# Reading a Small Binder Against a DUF4833 Protein

The target is a DUF4833 domain-containing protein from the bacterium Chryseobacterium sp. MYb7. The binder is a 67-residue miniprotein.

Target sequence: MVDNMKYIALFSFFLLCSCSKGVNYNFKETKFKTSQLEQKFIVKNKSESDYAFYSFYSTGIEDPVIGANFITITDQNNNKVSARAIYINSEGLNINKKDSLLMNENKKKGFDKNIFWYSENRSIKRNAVFVQSGKEKTFDREFALLKDQLKNGSSFFLLKKNEKYFIQIEVDFDSTIIKDYLTPFDLDSLKRNHINIFHGKLSTEKIPLVME

Starting binder sequence: MVPVGGNIDEHVEEVRKMSPEERKKTIAETQLVADYLEFKLEMHPDDKANRKAYDFTKEYLSRIRAL

Predicted complex (target, then binder):
């Protein structure tokens, strides 16, 4: 099969030449309004691949995170605004009956995963964004950045009303970690549908953060 | 939202101001987050951010239970 060797070499060369991701991730609106809890994002897939965008819940040390979203806020002098606190949204961690049923069913088959593994599997799939080659998709994410938007009266950020701020969001799409939280059935479904799991860091442009 | 970092004294003081029912709910939510962080440490034992958050959360939980 000499022709297969030629295709392997061409395939390897094609992969090197197609290192461009061809994916743009941005805010859909030109301003981030703090009074608007649901913020709109758009993913534009200009690549030749259909992609699934799975985000993994992260706990940041240095930078504030809401869900999978790393948040950078800067003032008009481009100085970073430090977060007051680091939070985890406990509502996103609630175990439901389906998680328990799947755990028990698979345990009988010798597959012994922690209940949180099933919760994580459900969460990453619920929050997944699927974008076909050449298409785009708008989706919403919730952000509660200020004291009056958080239970317990704590502020994620302390922002001064008369100051100008800018915000940028980054998501780290790590397909290696994601695959550890997908079932064989999930992976087979993606493969049968020719959907690749996106891998890489995507950042929005920096836009004005408006305190309204 | 359950604090996993920042000024622990400020977070404990906010809980001290809560009604008994609000405090009970906060304790339950904090315990759930602590259990989740423990799971994350089992999956990713070298994740320093997760270990720091876990240590904070366990201390916070201990203090709010003692109120």
């Amino acid at each position: 099969m000499v022709d297969n060797m030629k295709y392997i070499a061409l395939f390897s060369f094609f992969l090197l030449c197609s290192c461009s991701k061809g994916v743009n991730y941005n805010f859909k609106e030109t301003k981030f309004k703090t009074s608007q809890l649901e913020q709109k994002f758009i993913v534009k897939n200009k690549s030749e691949s259909d992609y699934a965008f799975y985000s993994f819940y992260s706990t940041g040390i240095e930078d504030p995170v809401i869900g999978a979203n790393f948040i950078t806020i800067t003032d008009q002098n481009n100085n970073k605004v430090s977060a007051r606190a680091i939070y985890i949204n406990s509502e996103g961690l609630n175990i439901n009956k389906k998680d328990s049923l799947l755990m028990n069913e698979n345990k009988k088959k010798g597959f012994d995963k922690n209940i949180f593994w099933y919760s994580e599997n459900r969460s990453i799939k619920r929050n997944a964004v699927f974008v076909q080659s050449g298409k785009e998709k708008t989706f919403d994410r919730e952000f509660a950045l200020l004291k009056d938007q958080l239970k317990n009266g704590s502020s994620f950020f302390l922002l001064k009303k008369n100051e100008k701020y800018f915000i940028q969001i980054e998501v780290d799409f790590d397909s290696t970690i994601i695959k550890d939280y997908l079932t064989p059935f999930d992976l087979d479904s993606l493969k049968r549908n020719h959907i690749n799991i996106f891998h890489g860091k995507l950042s929005t442009e920096k836009i004005p953060l408006v305190m309204e | 939202m359950v604090p996993v970092g920042g000024n622990i004294d400020e977070h404990v003081e906010e809980v001290r101001k809560m009604s008994p029912e609000e405090r009970k709910k906060t304790i339950a939510e904090t315990q759930l987050v602590a259990d989740y962080l423990e799971f994350k440490l089992e999956m990713h034992p070298d994740d320093k951010a997760n270990r720091k958050a876990y240590d904070f959360t366990k201390e916070y939980l201990s203090r709010i239970r003692a109120l």

Where does the binder sit? Its first residues form a strand that pairs with the target's strand around I86 and I88, beside Y87. Its helix 2 lies over the target's L93, F116, W117 and E120, and reaches Y181. Its helix 3 faces target loops that include I61 and D63. The site is therefore largely greasy and aromatic, with a few charges at its edges.

Structures and outcomes alike are computed here; no experiment has tested them. Each trial alters the incumbent, the best design so far, and its changes are kept only if the result ranks higher.

## Helix 2 and its neighbour, helix 3

Trial 1. F39 is on the binder's helix 2. What does F39→I do to a position that faces aromatic residues?

Result: predicted binding is reduced, and the incumbent stays. F39 rests against the target's N114, F116, W117 and Y181; I39 keeps only N114 and F116. Nearby, K40 and H44 also lose contacts. A likely reason is that isoleucine is smaller and has no aromatic ring to offer W117 and Y181.

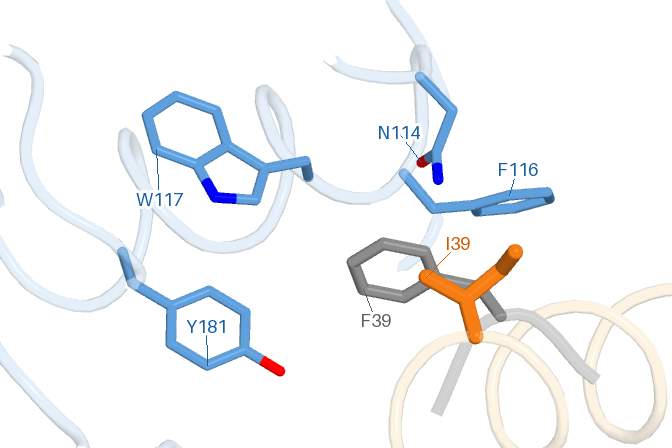
Binder change F39→I with target residues N114, F116, W117 and Y181; old side chain gray, new one orange, target blue. Dashes in these pictures mark polar contacts in a single prediction; some don't hold up in repeat predictions, and the text doesn't count them.

Trial 2. K52 is on helix 3, against the target's I61. What if its charge goes, with K52→I?

Result: predicted binding is improved, and I52 joins the incumbent. Yet I52 itself only grazes the target's D63. The visible gains are on helix 2, where K40 now forms a salt bridge with E120 and a hydrogen bond with Y181, and M43 meets D180. The contacts at position 52 do not explain the improvement.

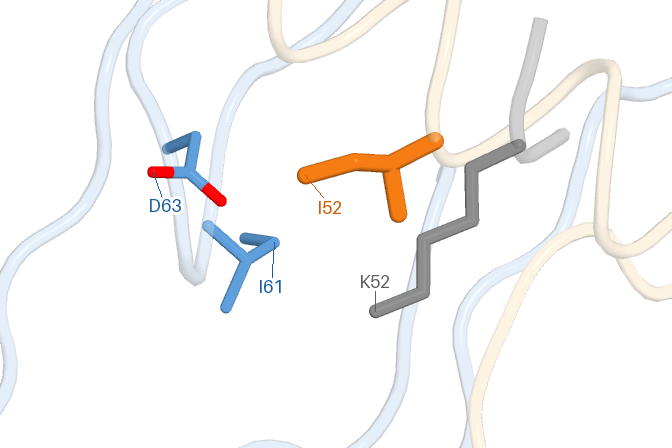
Binder change K52→I with target residues I61 and D63.

Trial 3. P3 is on the binder's strand and K40 on helix 2. How does the pair P3→I + K40→Y fare?

Result: the pair ranks lower and is dropped. I3 makes only slight contact where P3 sat against Y87, and Y40 loses K40's links to E120 and Y181. Tyrosine carries no positive charge to pair with acidic E120, which probably contributes, but the trial cannot divide the blame.

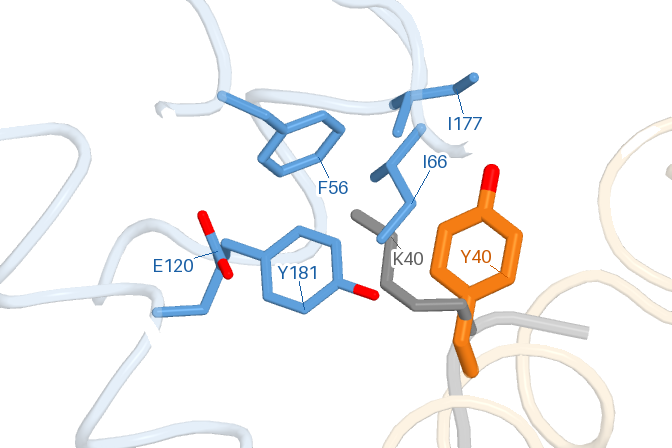
Binder change K40→Y with target residues F56, I66, E120, I177 and Y181.

Trial 4. F39 returns, now with H44 in the loop after helix 2. What does F39→S + H44→R do?

Result: the pair is predicted to be strongly damaging, and the incumbent stays. S39 touches only F116, and R44 keeps I177 but loses Y181. E10's salt bridge with R84 disappears too. Serine is small and polar, so it probably makes a poor partner for this aromatic patch; the share due to H44→R is unknown.

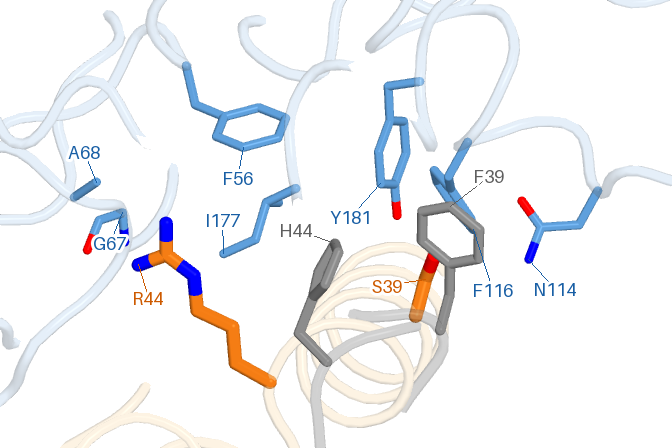
Binder changes F39→S and H44→R with target residues F56, G67, A68, N114, F116, I177 and Y181.

## The strand and the aromatic patch

Trial 5. V2 and P3 are neighbours on the binder's strand. Can V2→F + P3→H serve the strand better?

Result: predicted binding is reduced, and neither change is kept. H3 gains a side-chain hydrogen bond to the backbone of A85, but V2's backbone hydrogen bond with I88 and G5's with I86 are both lost, and the binder shifts on the target. One new bond probably does not repay two lost ones.

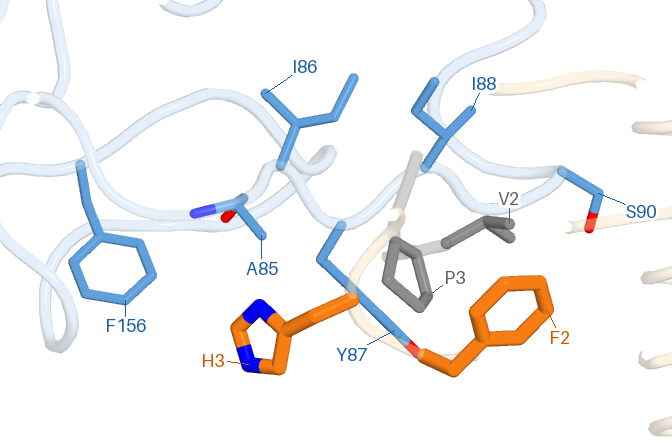
Binder changes V2→F and P3→H with target residues A85, I86, Y87, I88, S90 and F156.

Trial 6. Y36 on helix 2 touches L93, F116 and E120, and also hydrogen-bonds to E120. Does its hydroxyl matter? Try Y36→F.

Result: predicted binding is essentially unchanged, so the incumbent stays. F36 keeps all three neighbours and gives up only the hydrogen bond. The aromatic ring seems to matter more here than the hydroxyl.

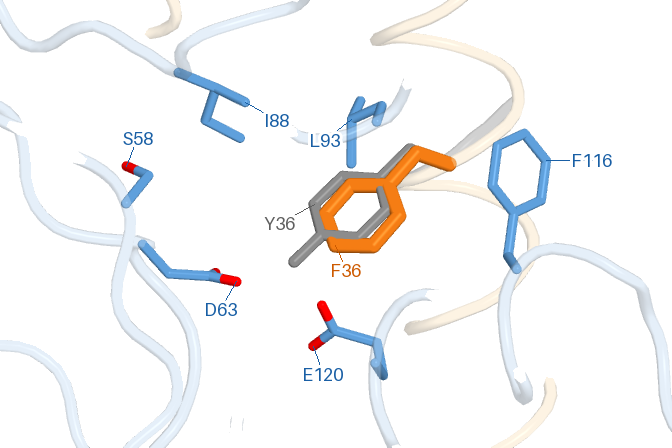
Binder change Y36→F with target residues S58, D63, I88, L93, F116 and E120.

Trial 7. Now the same change comes with one on the strand, where G5 has no side chain to offer. What does G5→F + Y36→F do?

Result: the pair ranks higher, and both changes are carried forward. F5 keeps the backbone hydrogen bond with I86 and adds a side chain against that same residue, while F36 also reaches I88. Since Y36→F alone made little difference, G5→F probably supplies most of the gain, by giving greasy I86 a greasy partner.

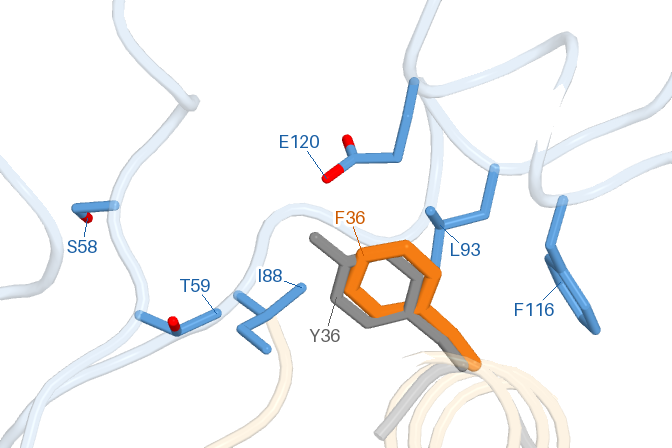
Binder change Y36→F with target residues S58, T59, I88, L93, F116 and E120.

Trial 8. P3 sits against the target's Y87. Would an acidic side chain do, as in P3→E?

Result: this change is predicted to be severely damaging, and P3 stays. E3 only skims A83, R84 and A85. M1 loses Y87 and N89, V2 loses its backbone bond with I88, and the binder moves. A charged side chain is probably a poor substitute for proline's contact with an aromatic ring.

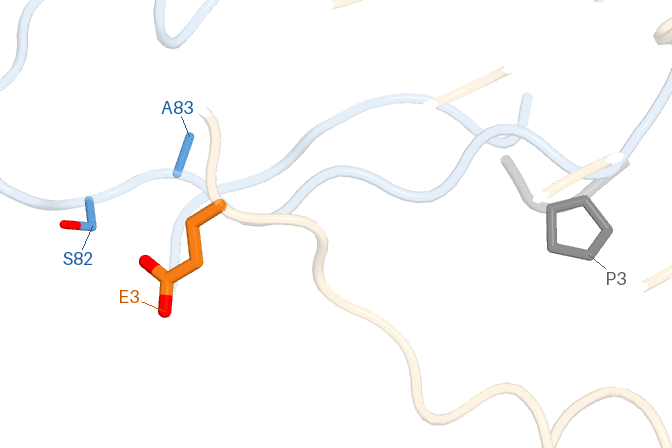
Binder change P3→E with target residues S82 and A83, the old binder laid onto the new pose.

Trial 9. Is it enough to remove the side chain and add no charge, with P3→G?

Result: predicted binding is again greatly reduced, and the incumbent stands. G3 has no lasting contact with the target, and the same M1 and V2 contacts vanish as the binder moves. Glycine has no side chain to place against Y87, which fits the loss.

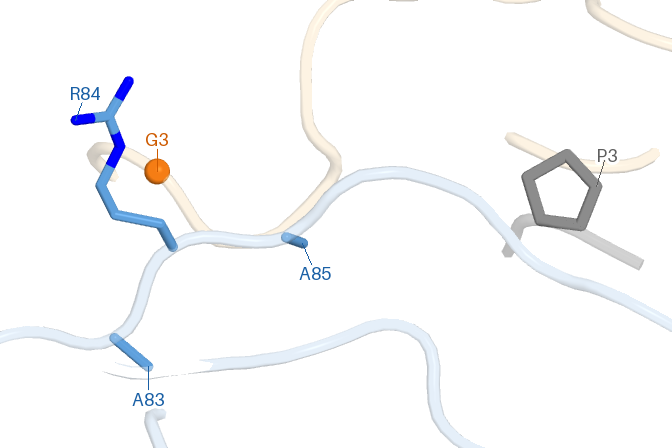
Binder change P3→G with target residues A83, R84 and A85, the old binder laid onto the new pose.

## The outer helix faces

Trial 10. E14 on helix 1 touches G153 and hydrogen-bonds to S154; I52 on helix 3 now has no lasting contact. What do E14→S + I52→Q change?

Result: predicted binding stays about the same, so the pair is not adopted. S14 loses both of E14's contacts, Q52 just reaches D63, and F5 gains A85. E14's contacts may contribute little, though a small offsetting effect cannot be excluded.

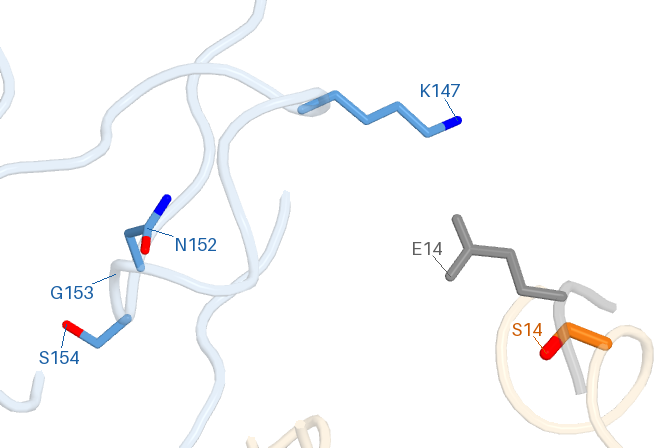
Binder change E14→S with target residues K147, N152, G153 and S154.

Trial 11. F36 and M43 are both on helix 2. Will F36→L + M43→N hold the same surface?

Result: the pair ranks far lower and is rejected. L36 keeps L93 and F116 but loses I88 and E120. N43 replaces M43's greasy contact with Y181 by a hydrogen bond, while K40 and H44 lose theirs to the same tyrosine. Losing the ring at 36 may hurt, but the two changes are not separated.

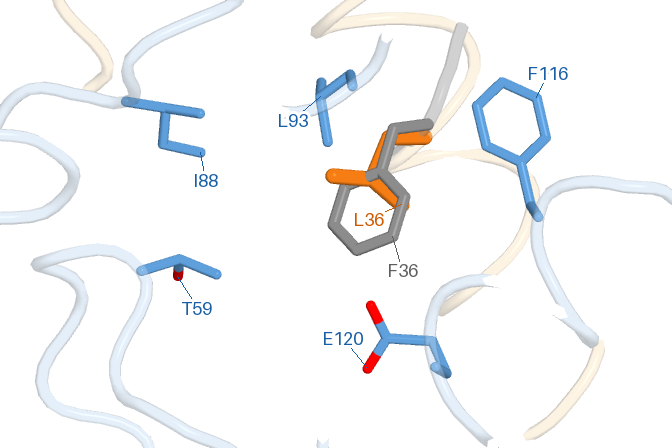
Binder change F36→L with target residues T59, I88, L93, F116 and E120.

Trial 12. V2 on the strand and L37 on helix 2 both meet I88. What follows from V2→L + L37→Q?

Result: predicted binding is reduced, and the incumbent stays. L2 loses the backbone bond with I88, and Q37 hardly meets that residue. E10, E29 and L32 lose contacts as well. Polar glutamine is probably less at home than leucine beside isoleucine, but V2→L may share the cost.

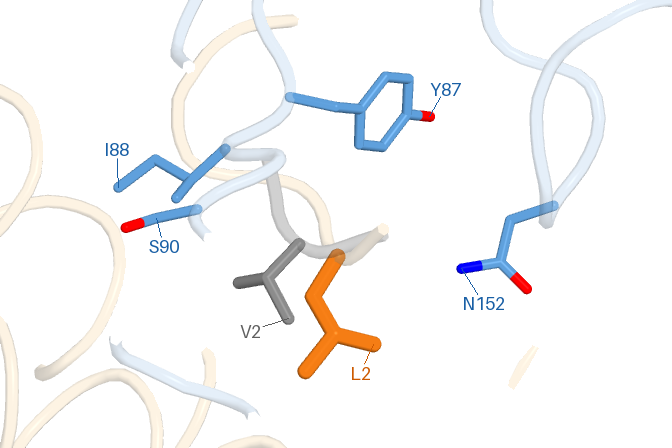
Binder change V2→L with target residues Y87, I88, S90 and N152.

Trial 13. What if L37 gets a ring and F39 loses one, in L37→F + F39→R?

Result: the pair is predicted to be damaging and is not kept. F37 holds I88 and adds I66, but R39 loses W117 and Y181, and K40 and H44 lose their hydrogen bonds to Y181. The likelier culprit is F39→R, since arginine is charged and not aromatic.

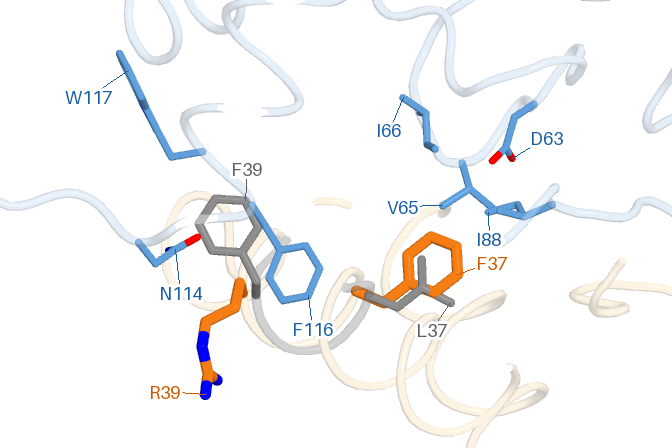
Binder changes L37→F and F39→R with target residues D63, V65, I66, I88, N114, F116 and W117.

Trial 14. N50 on helix 3 has no lasting contact with the target. Can N50→K find one?

Result: the change is tolerated, with no clear gain, and the incumbent stays. K50's side chain hydrogen-bonds to the backbone of I66, and M1 gains L150. At such an edge, one extra hydrogen bond may count for little.

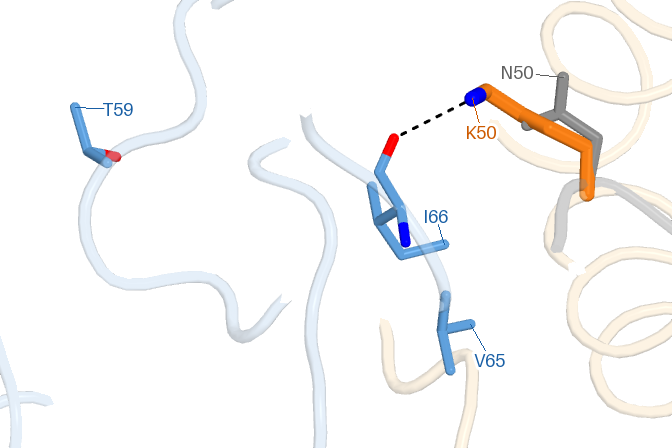
Binder change N50→K with target residues T59, V65 and I66.

## The strand, helix 1 and the loop-facing helix

Trial 15. What happens when P3 shrinks and position 52 regains its charge, in P3→A + I52→K?

Result: predicted binding is reduced, and both changes are dropped. K52 does form a salt bridge with D63, but A3 only grazes I86 and I88, contacts from M1 and V2 are lost, and the binder shifts. Alanine is probably too small to replace proline against Y87.

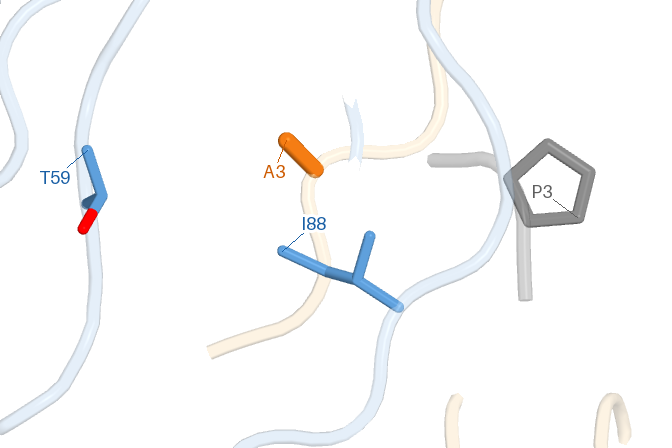
Binder change P3→A with target residues T59 and I88, the old binder laid onto the new pose.

Trial 16. H11 on helix 1 rests against Y87, while A53 on helix 3 has no lasting contact. What do H11→F + A53→K bring?

Result: predicted binding is improved, and both changes enter the incumbent. F11 still meets Y87. K53 hydrogen-bonds to S58 and to the backbone of T59, and lies against I86. F5 gains I61, and D47 gains V65 and I66. Lysine's longer, polar-tipped side chain plausibly helps, but F11's share is not isolated.

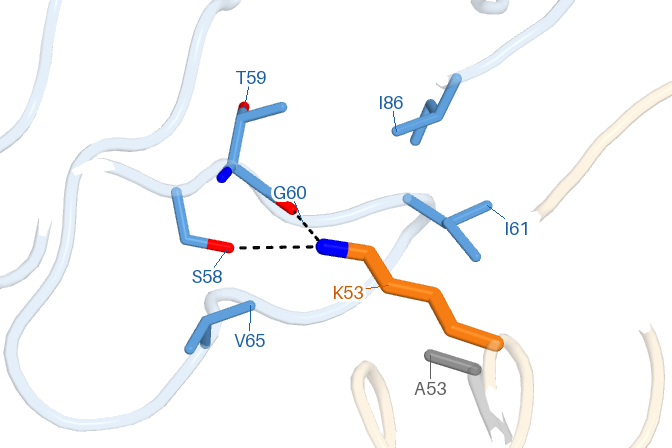
Binder change A53→K with target residues S58, T59, G60, I61, V65 and I86.

Trial 17. G6 follows the strand, and E10 on helix 1 pairs with R84. Can greasy side chains replace them, as G6→L + E10→M?

Result: the pair ranks far lower and is discarded. Neither L6 nor M10 holds any lasting contact, the binder shifts, and M1 and V2 lose their places on the strand. Methionine has no charge to pair with R84, which probably matters; what G6→L adds is unclear.

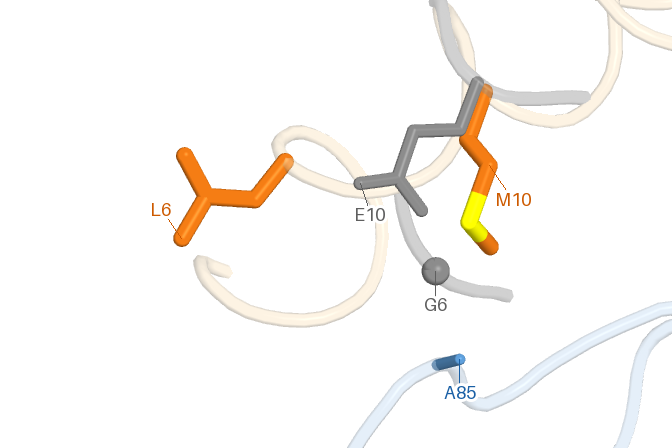
Binder changes G6→L and E10→M with target residue A85, the old binder laid onto the new pose.

## The whole interface

The best design is the incumbent from trial 16. It carries K52→I, G5→F, Y36→F, H11→F and A53→K, and is predicted to bind far better than the start.

Final binder sequence: MVPVFGNIDEFVEEVRKMSPEERKKTIAETQLVADFLEFKLEMHPDDKANRIKYDFTKEYLSRIRAL

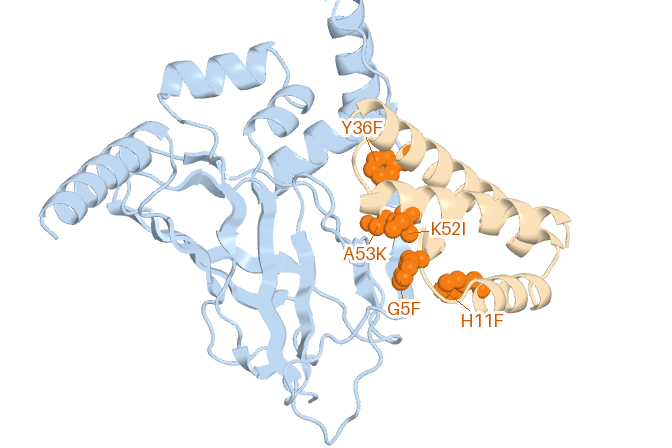
The whole final complex, target pale blue and binder pale orange, with side chains that differ from the start as orange spheres.

## What this target wants from a binder

The predictions favor a strand that stays paired with I86 and I88. Keep proline at 3: glutamate and glycine each fail alone, and isoleucine, histidine and alanine fail in pairs. Keep valine at 2, with the caution that its replacements were tried only in company. Phenylalanine at 5 appears to add useful grease against I86.

On helix 2, position 39 wants phenylalanine for F116, W117 and Y181; isoleucine fails alone, and serine and arginine fail in pairs. Position 36 accepts tyrosine or phenylalanine, while leucine is doubtful. Leucine at 37 suits I88, and lysine at 40 suits acidic E120, though both lessons rest on paired changes.

Around the edges, glutamate at 10 seems worth keeping for R84. Lysine at 53 and phenylalanine at 11 are favored together. Isoleucine at 52 ranks above lysine, for reasons the contacts leave open, and positions 14 and 50 look permissive.

What should be avoided? Chiefly, changes that disturb the strand pairing, and small or charged side chains facing the aromatic patch. A new hydrogen bond or salt bridge is no guarantee of a better prediction when established contacts are lost elsewhere.